# Reshaping a helical minibinder against a DUF3987 protein

A binding site that mixes oily and polar groups poses a chemical problem: a partner must cover the hydrocarbon without burying charges or hydrogen-bonding groups unpaired. The target here, a DUF3987 domain-containing protein from Microbacteriaceae (possibly just one domain of it), presented such a mixture on its helices and a connecting loop. The starting binder had 82 residues and faced it with two helices.

Target sequence: MGAQLVGKAFLFAAENELKANELRLLIWMSLKAMDQDKPPRYFAAREESAYGLGRLVPDEPQPFDANAAEATLDREAAFQRVKIATQGLVKSGAIERTRRGQAGNRAEYVLRFGKVA

Starting binder: SEEEKERAVLFMAKGMQVRVDYVIRNEDSDEDIEALEALLETFEDMYEYYRREYPEFKEALDILERSINDFRRFIRRRRRRQ

This is the structural model for those sequences.
Amino acid sequence: MGAQLVGKAFLFAAENELKANELRLLIWMSLKAMDQDKPPRYFAAREESAYGLGRLVPDEPQPFDANAAEATLDREAAFQRVKIATQGLVKSGAIERTRRGQAGNRAEYVLRFGKVA
Amino acid sequence: SEEEKERAVLFMAKGMQVRVDYVIRNEDSDEDIEALEALLETFEDMYEYYRREYPEFKEALDILERSINDFRRFIRRRRRRQ
Repeated sequence: MGAQLVGKAFLFAAENELKANELRLLIWMSLKAMDQDKPPRYFAAREESAYGLGRLVPDEPQPFDANAAEATLDREAAFQRVKIATQGLVKSGAIERTRRGQAGNRAEYVLRFGKVA
Repeated sequence: SEEEKERAVLFMAKGMQVRVDYVIRNEDSDEDIEALEALLETFEDMYEYYRREYPEFKEALDILERSINDFRRFIRRRRRRQ
């Protein structure tokens, strides 16, 4: 599994005093990247990263959902948490964005803290 | 190999222990208690996964469990101060 990358994430967090949400996201990225990528890479929609930061991310509301406005606000708050945590990880050097997300393409990040021995 | 997997999981478990010890030592940090609780939930999910998938990795699982118990006690203490 991605246990070795997760271990490296913990060491990086200790050396760089990562905030809790930054470490949560980095652990998630480390598990999703797995050892099969060289270098380790993470691809995700915002919803997937938000899931990694919390267990309950509201689904995109359906038309006519009675709670559509509340669900939209909850989703945007979750996305803001991902954005903030991602910015922190980039600033610390844990990850580097190699592709901006846009229609048809997911954002791509390289895990820079995880050296391959 | 099974040996390599065990070493990797043990390495991860020791990393979690280091992080939990760091959080406890820096209890005067201004970090939000809700963020710390969410981190604890992540650690609990990880433990549950590895306990189910690799029950034979006893040393690693023991370290994970103790670290989570320490973190849980710390969170409980922090909440009482609020």

All structures were computed, and calculation rather than experiment decided whether a change helped, hurt or preserved binding. Each trial was made on, and compared with, the working design, the best one up to that point. Substituted positions always belong to the binder, and the residues they touch to the target.

## Trial 1: G15I, M16L, L39V

In the binder's first helix, Gly15 grazed the target's Phe10 and Met16 rested against it. Leu39, in the second helix, lay against Ala20, Leu23 and Arg24. The predicted effect was negative. The variant could not be placed reliably on the target, so its contacts were unknown. Valine may have been too short to replace Leu39, but any of the three substitutions could have been responsible.

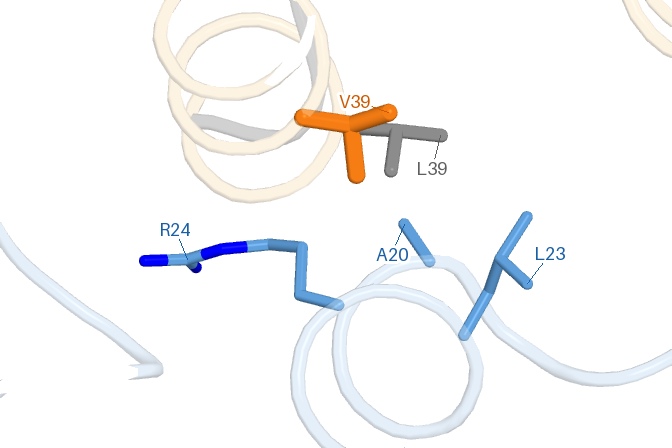
L39V near target Ala20, Leu23 and Arg24, with the variant laid onto the earlier pose; the old side chain is gray, the new one orange and target residues blue. Only one of the repeated predictions is pictured each time, with dashes for its possible hydrogen bonds; the description keeps to bonds found in a majority of the models.

## Trial 2: V9T, E31D, Y50R

Binder Val9 brushed the target's Ala3, and Tyr50 brushed Ala3 and Leu31. Glu31, in a binder loop, lay against Lys19 and Ala20 and hydrogen-bonded to the Ala20 backbone. The variant was expected to be a weaker binder, and its position was uncertain. Aspartate keeps the charge but is one carbon shorter, perhaps too short for that bond.

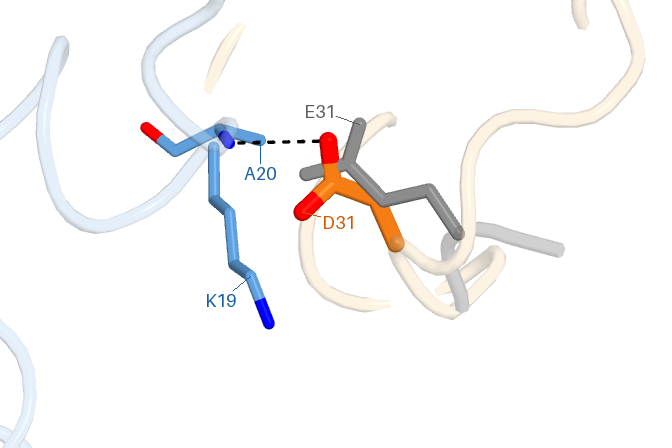
E31D beside target Lys19 and Ala20.

## Trial 3: E31N, F43G, Y49L

Besides the loop's Glu31, this trial replaced Phe43, which met the target's Phe10, and Tyr49, which met Met1. The modelled interaction got weaker, and no dependable arrangement emerged. Glycine removes a whole aromatic ring and tends to loosen a helix, a plausible cost that could not be separated from the others.

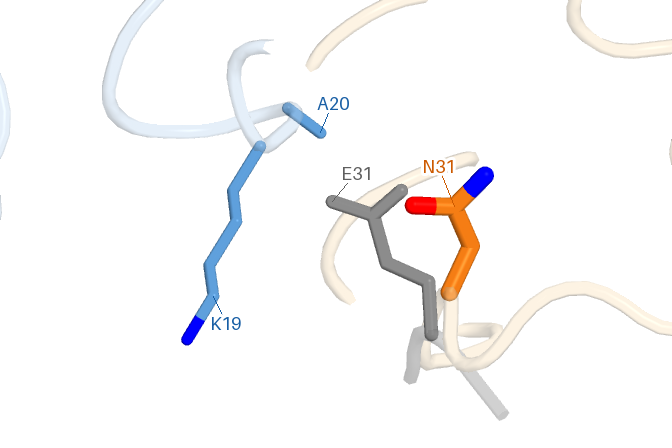
E31N near target Lys19 and Ala20, with the variant superimposed on the earlier pose.

## Trial 4: A8T, M46Y

Binder Ala8 sat against the target's Ala3 and Gln4, and Met46 against Phe10 and Ile27. The pair was predicted to be damaging. With the complex poorly defined, the cause was open, though a rigid tyrosine may have fitted less easily than flexible methionine.

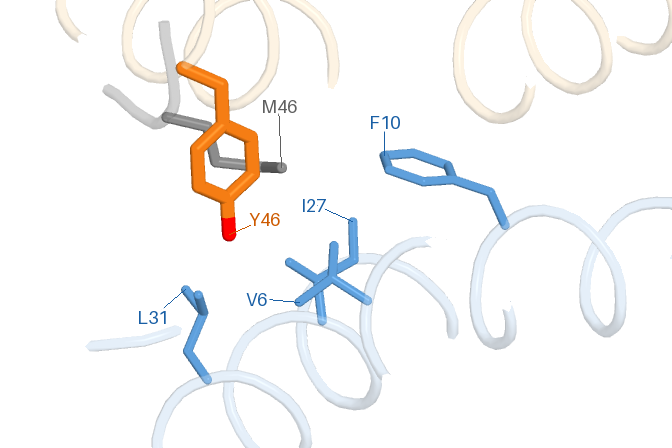
M46Y among target Val6, Phe10, Ile27 and Leu31.

## Trial 5: V18L, E31Y

Binder Val18 made only glancing contact with the target's Ala14, while Glu31 held the backbone of Ala20. These substitutions were predicted to diminish binding. No trustworthy model of the complex resulted, but tyrosine would lack the carboxylate that probably accepted the backbone hydrogen bond.

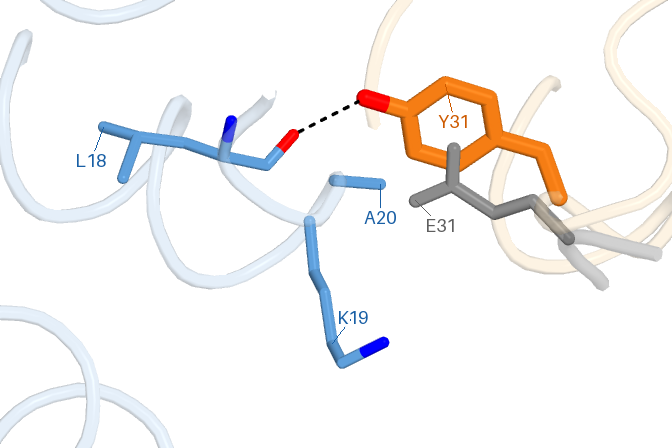
E31Y beside target Leu18, Lys19 and Ala20.

## Trial 6: F11R, V18F, R19L

Binder Phe11 covered the target's Gln4, Gly7, Lys8 and Leu11, and Val18 skimmed Ala14. Arg19 lay against Phe10 and Leu23 and hydrogen-bonded to the Leu18 backbone. The predicted effect was negative, and the binder's placement was doubtful. Leucine may have lacked the reach needed at position 19, although this was not tested alone.

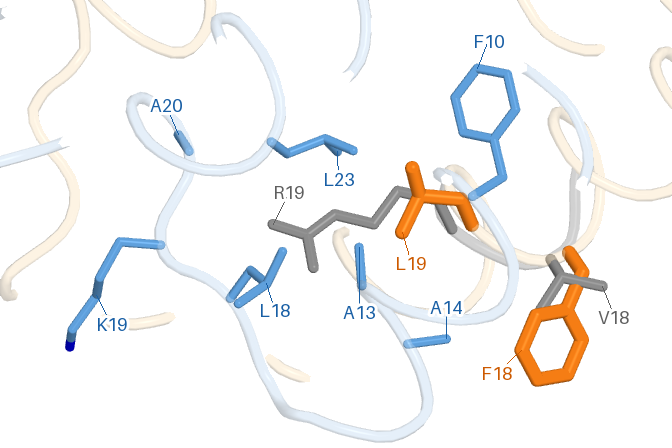
R19L and V18F near target Phe10, Ala13, Ala14 and Leu23.

## Trial 7: A8T, F11Y, Y22N

Binder Ala8 and Phe11 shared the target's Gln4 as a neighbour, and Tyr22 just reached Glu17. A weaker binder was expected. The variant had no convincing position on the target, so contacts could not explain the result.

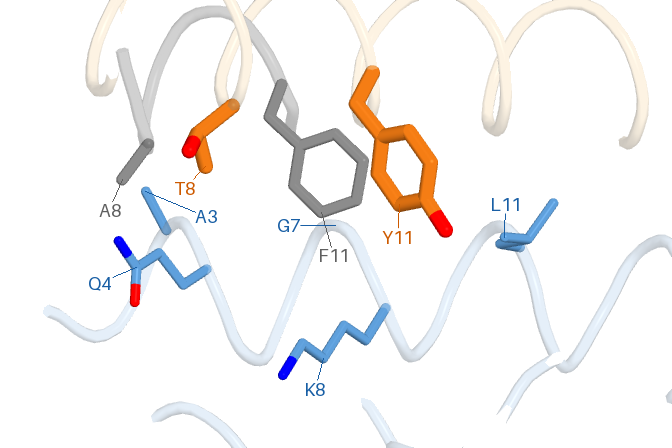
F11Y and A8T facing target Ala3, Gln4, Gly7, Lys8 and Leu11.

## Trial 8: F11E, L39V, M46F

All three original residues made nonpolar contacts with the target: Phe11 around Gly7 and Leu11, Leu39 around Leu23, and Met46 with Phe10 and Ile27. The combination was predicted to be damaging, and its binding mode was unresolved. Both L39V and a ring at position 46 had appeared in earlier losses, making them suspects without isolating either.

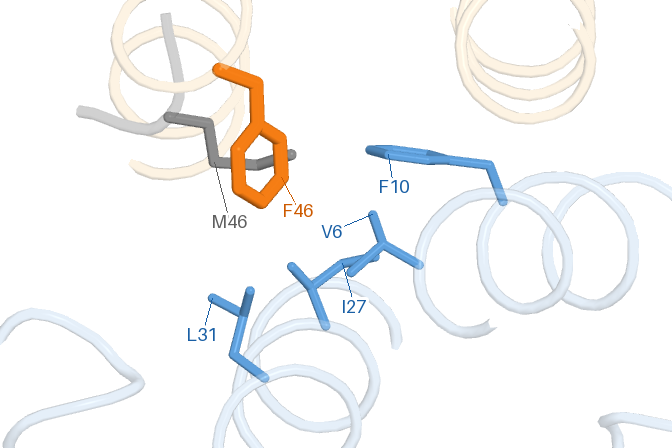
M46F among target Val6, Phe10, Ile27 and Leu31.

## Trial 9: V18E, R19V, L39I

Binder Val18 bordered the target's Ala14, while Arg19 and Leu39 both touched Leu23. The modelled interaction weakened, again without a reliable placement. Valine and isoleucine branch close to the backbone, which may have suited these helical positions less well than the original side chains.

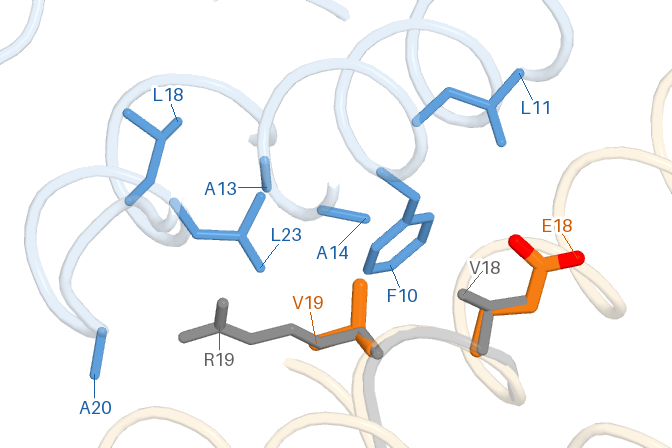
R19V and V18E near target Phe10, Leu11, Ala14 and Leu23, with the variant laid onto the earlier pose.

## Trial 10: M16Y

Binder Met16 leaned on the ring of the target's Phe10. Its replacement alone was predicted to diminish binding. The model was too uncertain to show new contacts, but the space beside Phe10 may have suited a slim, flexible chain better than a ring.

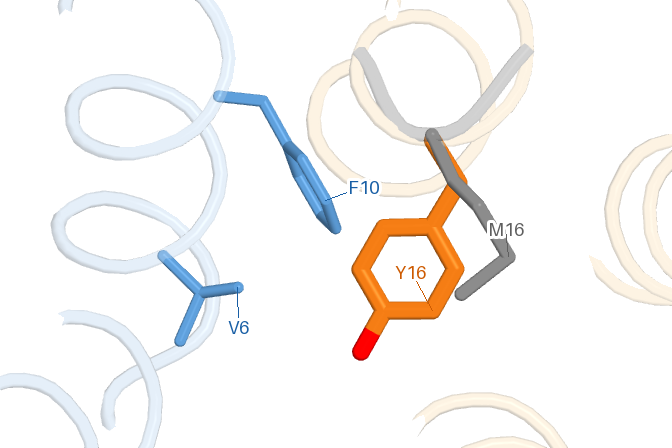
M16Y near target Val6 and Phe10, with the variant superimposed on the earlier pose.

## Trial 11: V9T, G15A, A38G

Binder Val9 and Gly15 lightly touched the target's Ala3 and Phe10, respectively, and Ala38 sat against Arg24. The variant was expected to be a far stronger binder and became the working design.

Thr9 still only brushed Ala3, but Ala15 now nestled against Gly7 and Leu11, and the Gly38 backbone hydrogen-bonded to Arg24. Elsewhere, binder Glu41 gained a salt bridge to Arg24, Tyr22 a hydrogen bond to Glu17, and Arg19 contact with Ala13. Adding a methyl group at 15 probably filled a small gap and steadied the helix, while removing one at 38 may have made room for the arginine. The credit belonged to the set.

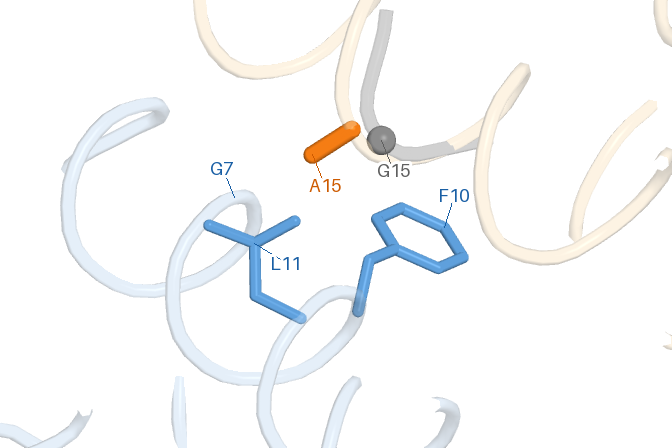
G15A beside target Gly7, Phe10 and Leu11.

## Trial 12: A35P, L39F

In the second helix, Ala35 grazed the target's Ala20 and Asn21, and Leu39 fitted against Ala20, Leu23 and Arg24. The predicted effect was strongly negative, and the complex lost its clear definition. Proline could have distorted the helix, or phenylalanine could have overfilled a space shaped for leucine.

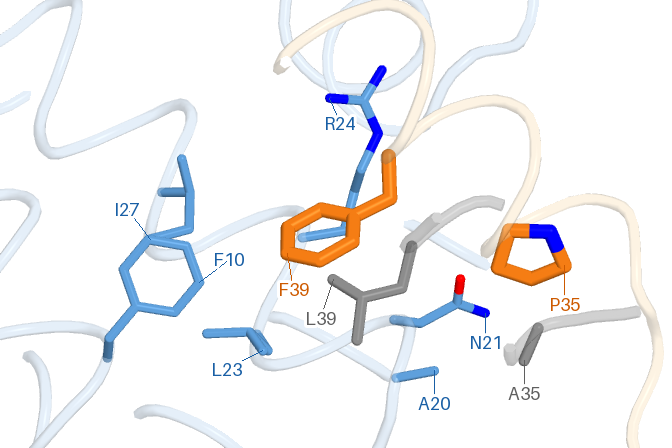
L39F and A35P near target Ala20, Asn21, Leu23 and Arg24.

## Trial 13: T9I, E31R

Binder Thr9 lay at the edge of the target's Ala3, and Glu31 engaged Lys19 and Ala20. The pair was predicted to be severely damaging. Neither new residue kept a consistent hold on the target. Arginine could not accept the backbone hydrogen bond and may have been repelled by Lys19, though T9I could also have contributed.

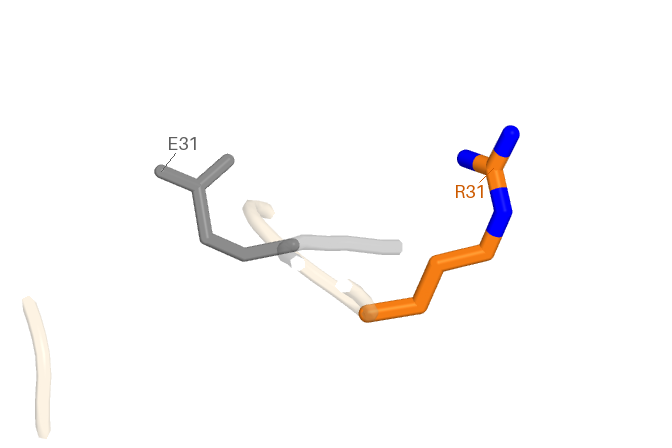
E31R, with the old binder laid onto the new pose and no target residue near enough to be drawn.

## Trial 14: A35D

Binder Ala35 made only marginal contact with the target's Ala20 and Asn21. Aspartate was predicted to boost binding and was carried forward. Asp35 settled against Asn21 and hydrogen-bonded to it, while binder Ala15 picked up contact with Phe10. The gain probably came from giving Asn21 a polar partner, which a methyl group could not be.

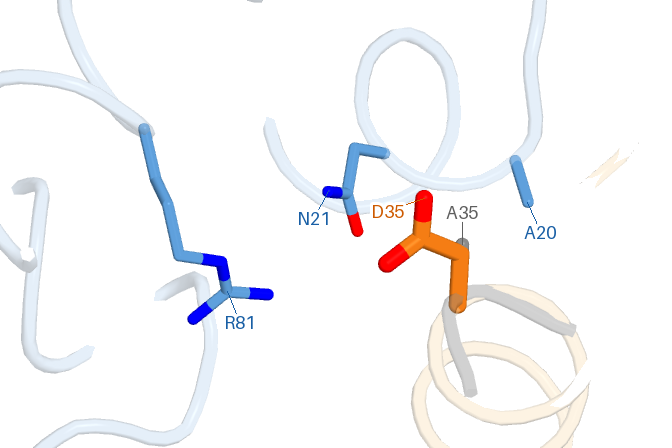
A35D with target Ala20, Asn21 and Arg81.

## Trial 15: A8L

In the working design, Ala8 rested against the target's Gln4. With leucine, the modelled interaction got weaker. Leu8 touched the same glutamine and nothing new, and binder Arg19 lost contact with Ala14. The extra bulk apparently found no useful surface and may have shifted the helix.

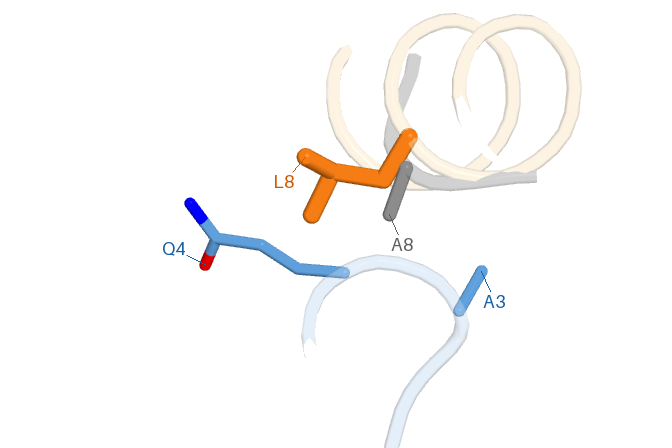
A8L beside target Ala3 and Gln4.

## Trial 16: F11K, R19Y

Binder Phe11 still covered the target's Gln4, Gly7, Lys8 and Leu11. Arg19 stretched across Phe10, Ala13, Ala14 and Leu23 and bonded to the Leu18 backbone. The pair was predicted to be advantageous, and both substitutions entered the working design.

Lys11 had no lasting contact with the target. Tyr19 kept the arginine's nonpolar neighbours but not its hydrogen bond. Binder Met46 gained contact with Val6, while Ala15 lost Phe10. A broad ring may have covered this oily patch better than arginine, or than the smaller leucine and valine tried earlier. The contributions were not separated, but neither Phe11 nor the Leu18 bond appeared essential.

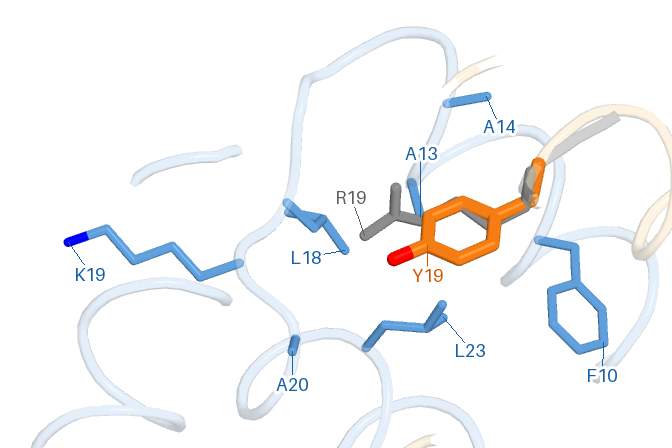
R19Y among target Phe10, Ala13, Ala14, Leu18 and Leu23.

## Trial 17: G38L

The backbone of binder Gly38 hydrogen-bonded to the target's Arg24. The leucine variant was expected to be a weaker binder. Leu38 pressed against Arg24, but both the backbone bond and binder Glu41's salt bridge disappeared. A side chain here seemed to obstruct the arginine's polar contacts, consistent with their absence when this position held alanine.

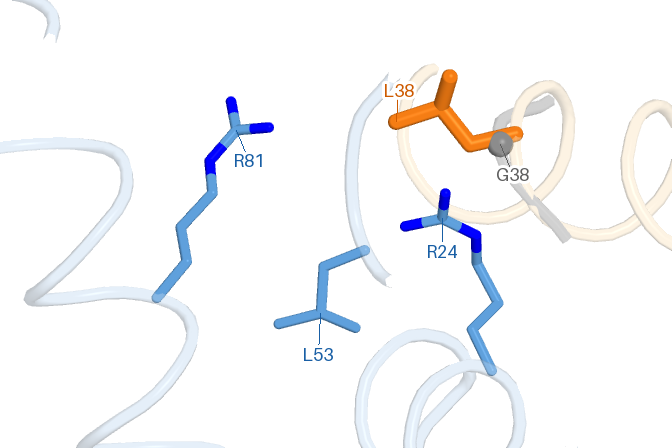
G38L with target Arg24, Leu53 and Arg81.

## Trial 18: A15S, T42Y

Binder Ala15 sat against the target's Gly7 and Leu11, while Thr42 hydrogen-bonded to Arg24 and touched Ile27. These substitutions were predicted to diminish binding sharply. Ser15 contacted Gly7, Phe10 and Leu11, and Tyr42 lay against Arg24 and Ile27 without the hydrogen bond. The binder also lost the Glu41 salt bridge and Met46's contact with Val6. Tyrosine may have displaced Arg24, and serine's hydroxyl may have been unwelcome among nonpolar neighbours.

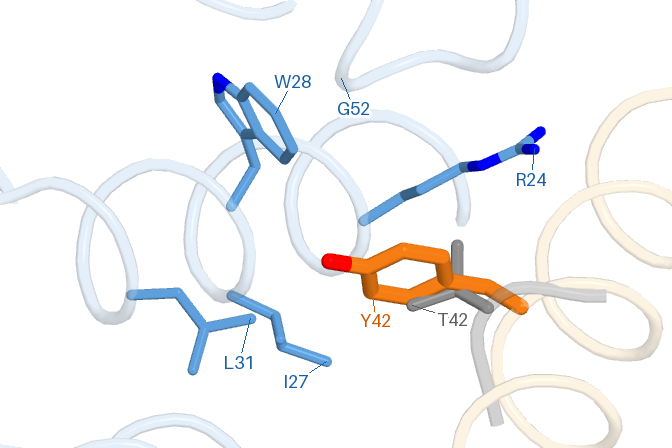
T42Y near target Arg24, Ile27, Trp28, Leu31 and Gly52.

## Trial 19: V18I, E41R, F43L

Binder Val18 touched the target's Leu11, Glu41 paired with Arg24, and Phe43 spanned Phe10 and Ile27. The predicted effect was negative. Ile18 kept Leu11, but Arg41 found no stable partner and Leu43 reached only Phe10. The charge reversal and the smaller side chain at 43 were both plausible causes.

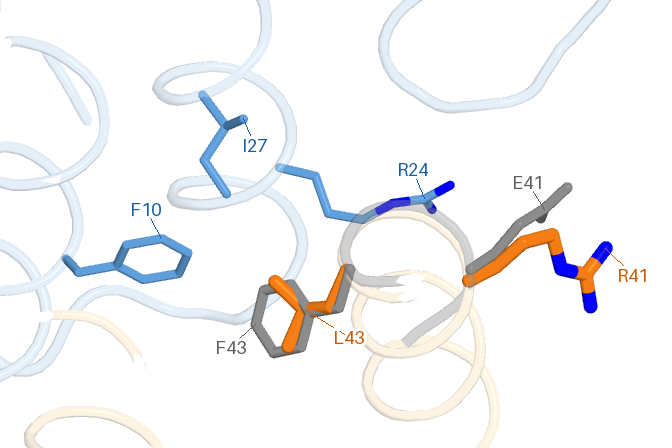
F43L and E41R near target Phe10, Arg24 and Ile27.

## The resulting design

The best design overall came from trial 16 and carried V9T, F11K, G15A, R19Y, A35D and A38G. It was expected to be a far stronger binder than the start, and its interface was modelled with confidence.

Final binder: SEEEKERATLKMAKAMQVYVDYVIRNEDSDEDIEDLEGLLETFEDMYEYYRREYPEFKEALDILERSINDFRRFIRRRRRRQ

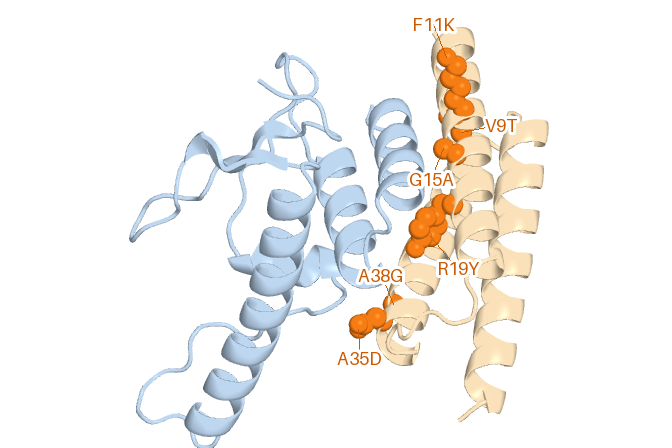
The final complex, with the target pale blue, the binder pale orange and side chains that differ from the start as orange spheres.

## What this target wants from a binder

The predictions favored a nonpolar cover for the target's Phe10 and its neighbours, supplied by binder Met12, Met16, Tyr19, Phe43 and Met46. Beside these, a small Ala15 fitted against the target's Gly7 and Leu11, Val18 also met Leu11, and Leu39 lay against Leu23.

At the polar edge, they favored a partner for each of several target groups: binder Glu31 for the Ala20 backbone, Asp35 for Asn21 and Tyr22 for Glu17. The target's Arg24 was best served by a glycine at 38 to leave room, an acid at 41 and a small hydroxyl-bearing side chain at 42.

Single substitutions argued against leucine at binder positions 8 and 38 and tyrosine at 16. Less directly, since the evidence came from combined changes, the predictions disfavored replacing Glu31 or Leu39, reversing the charge at 41, shrinking Phe43, and placing rings at 42 or 46.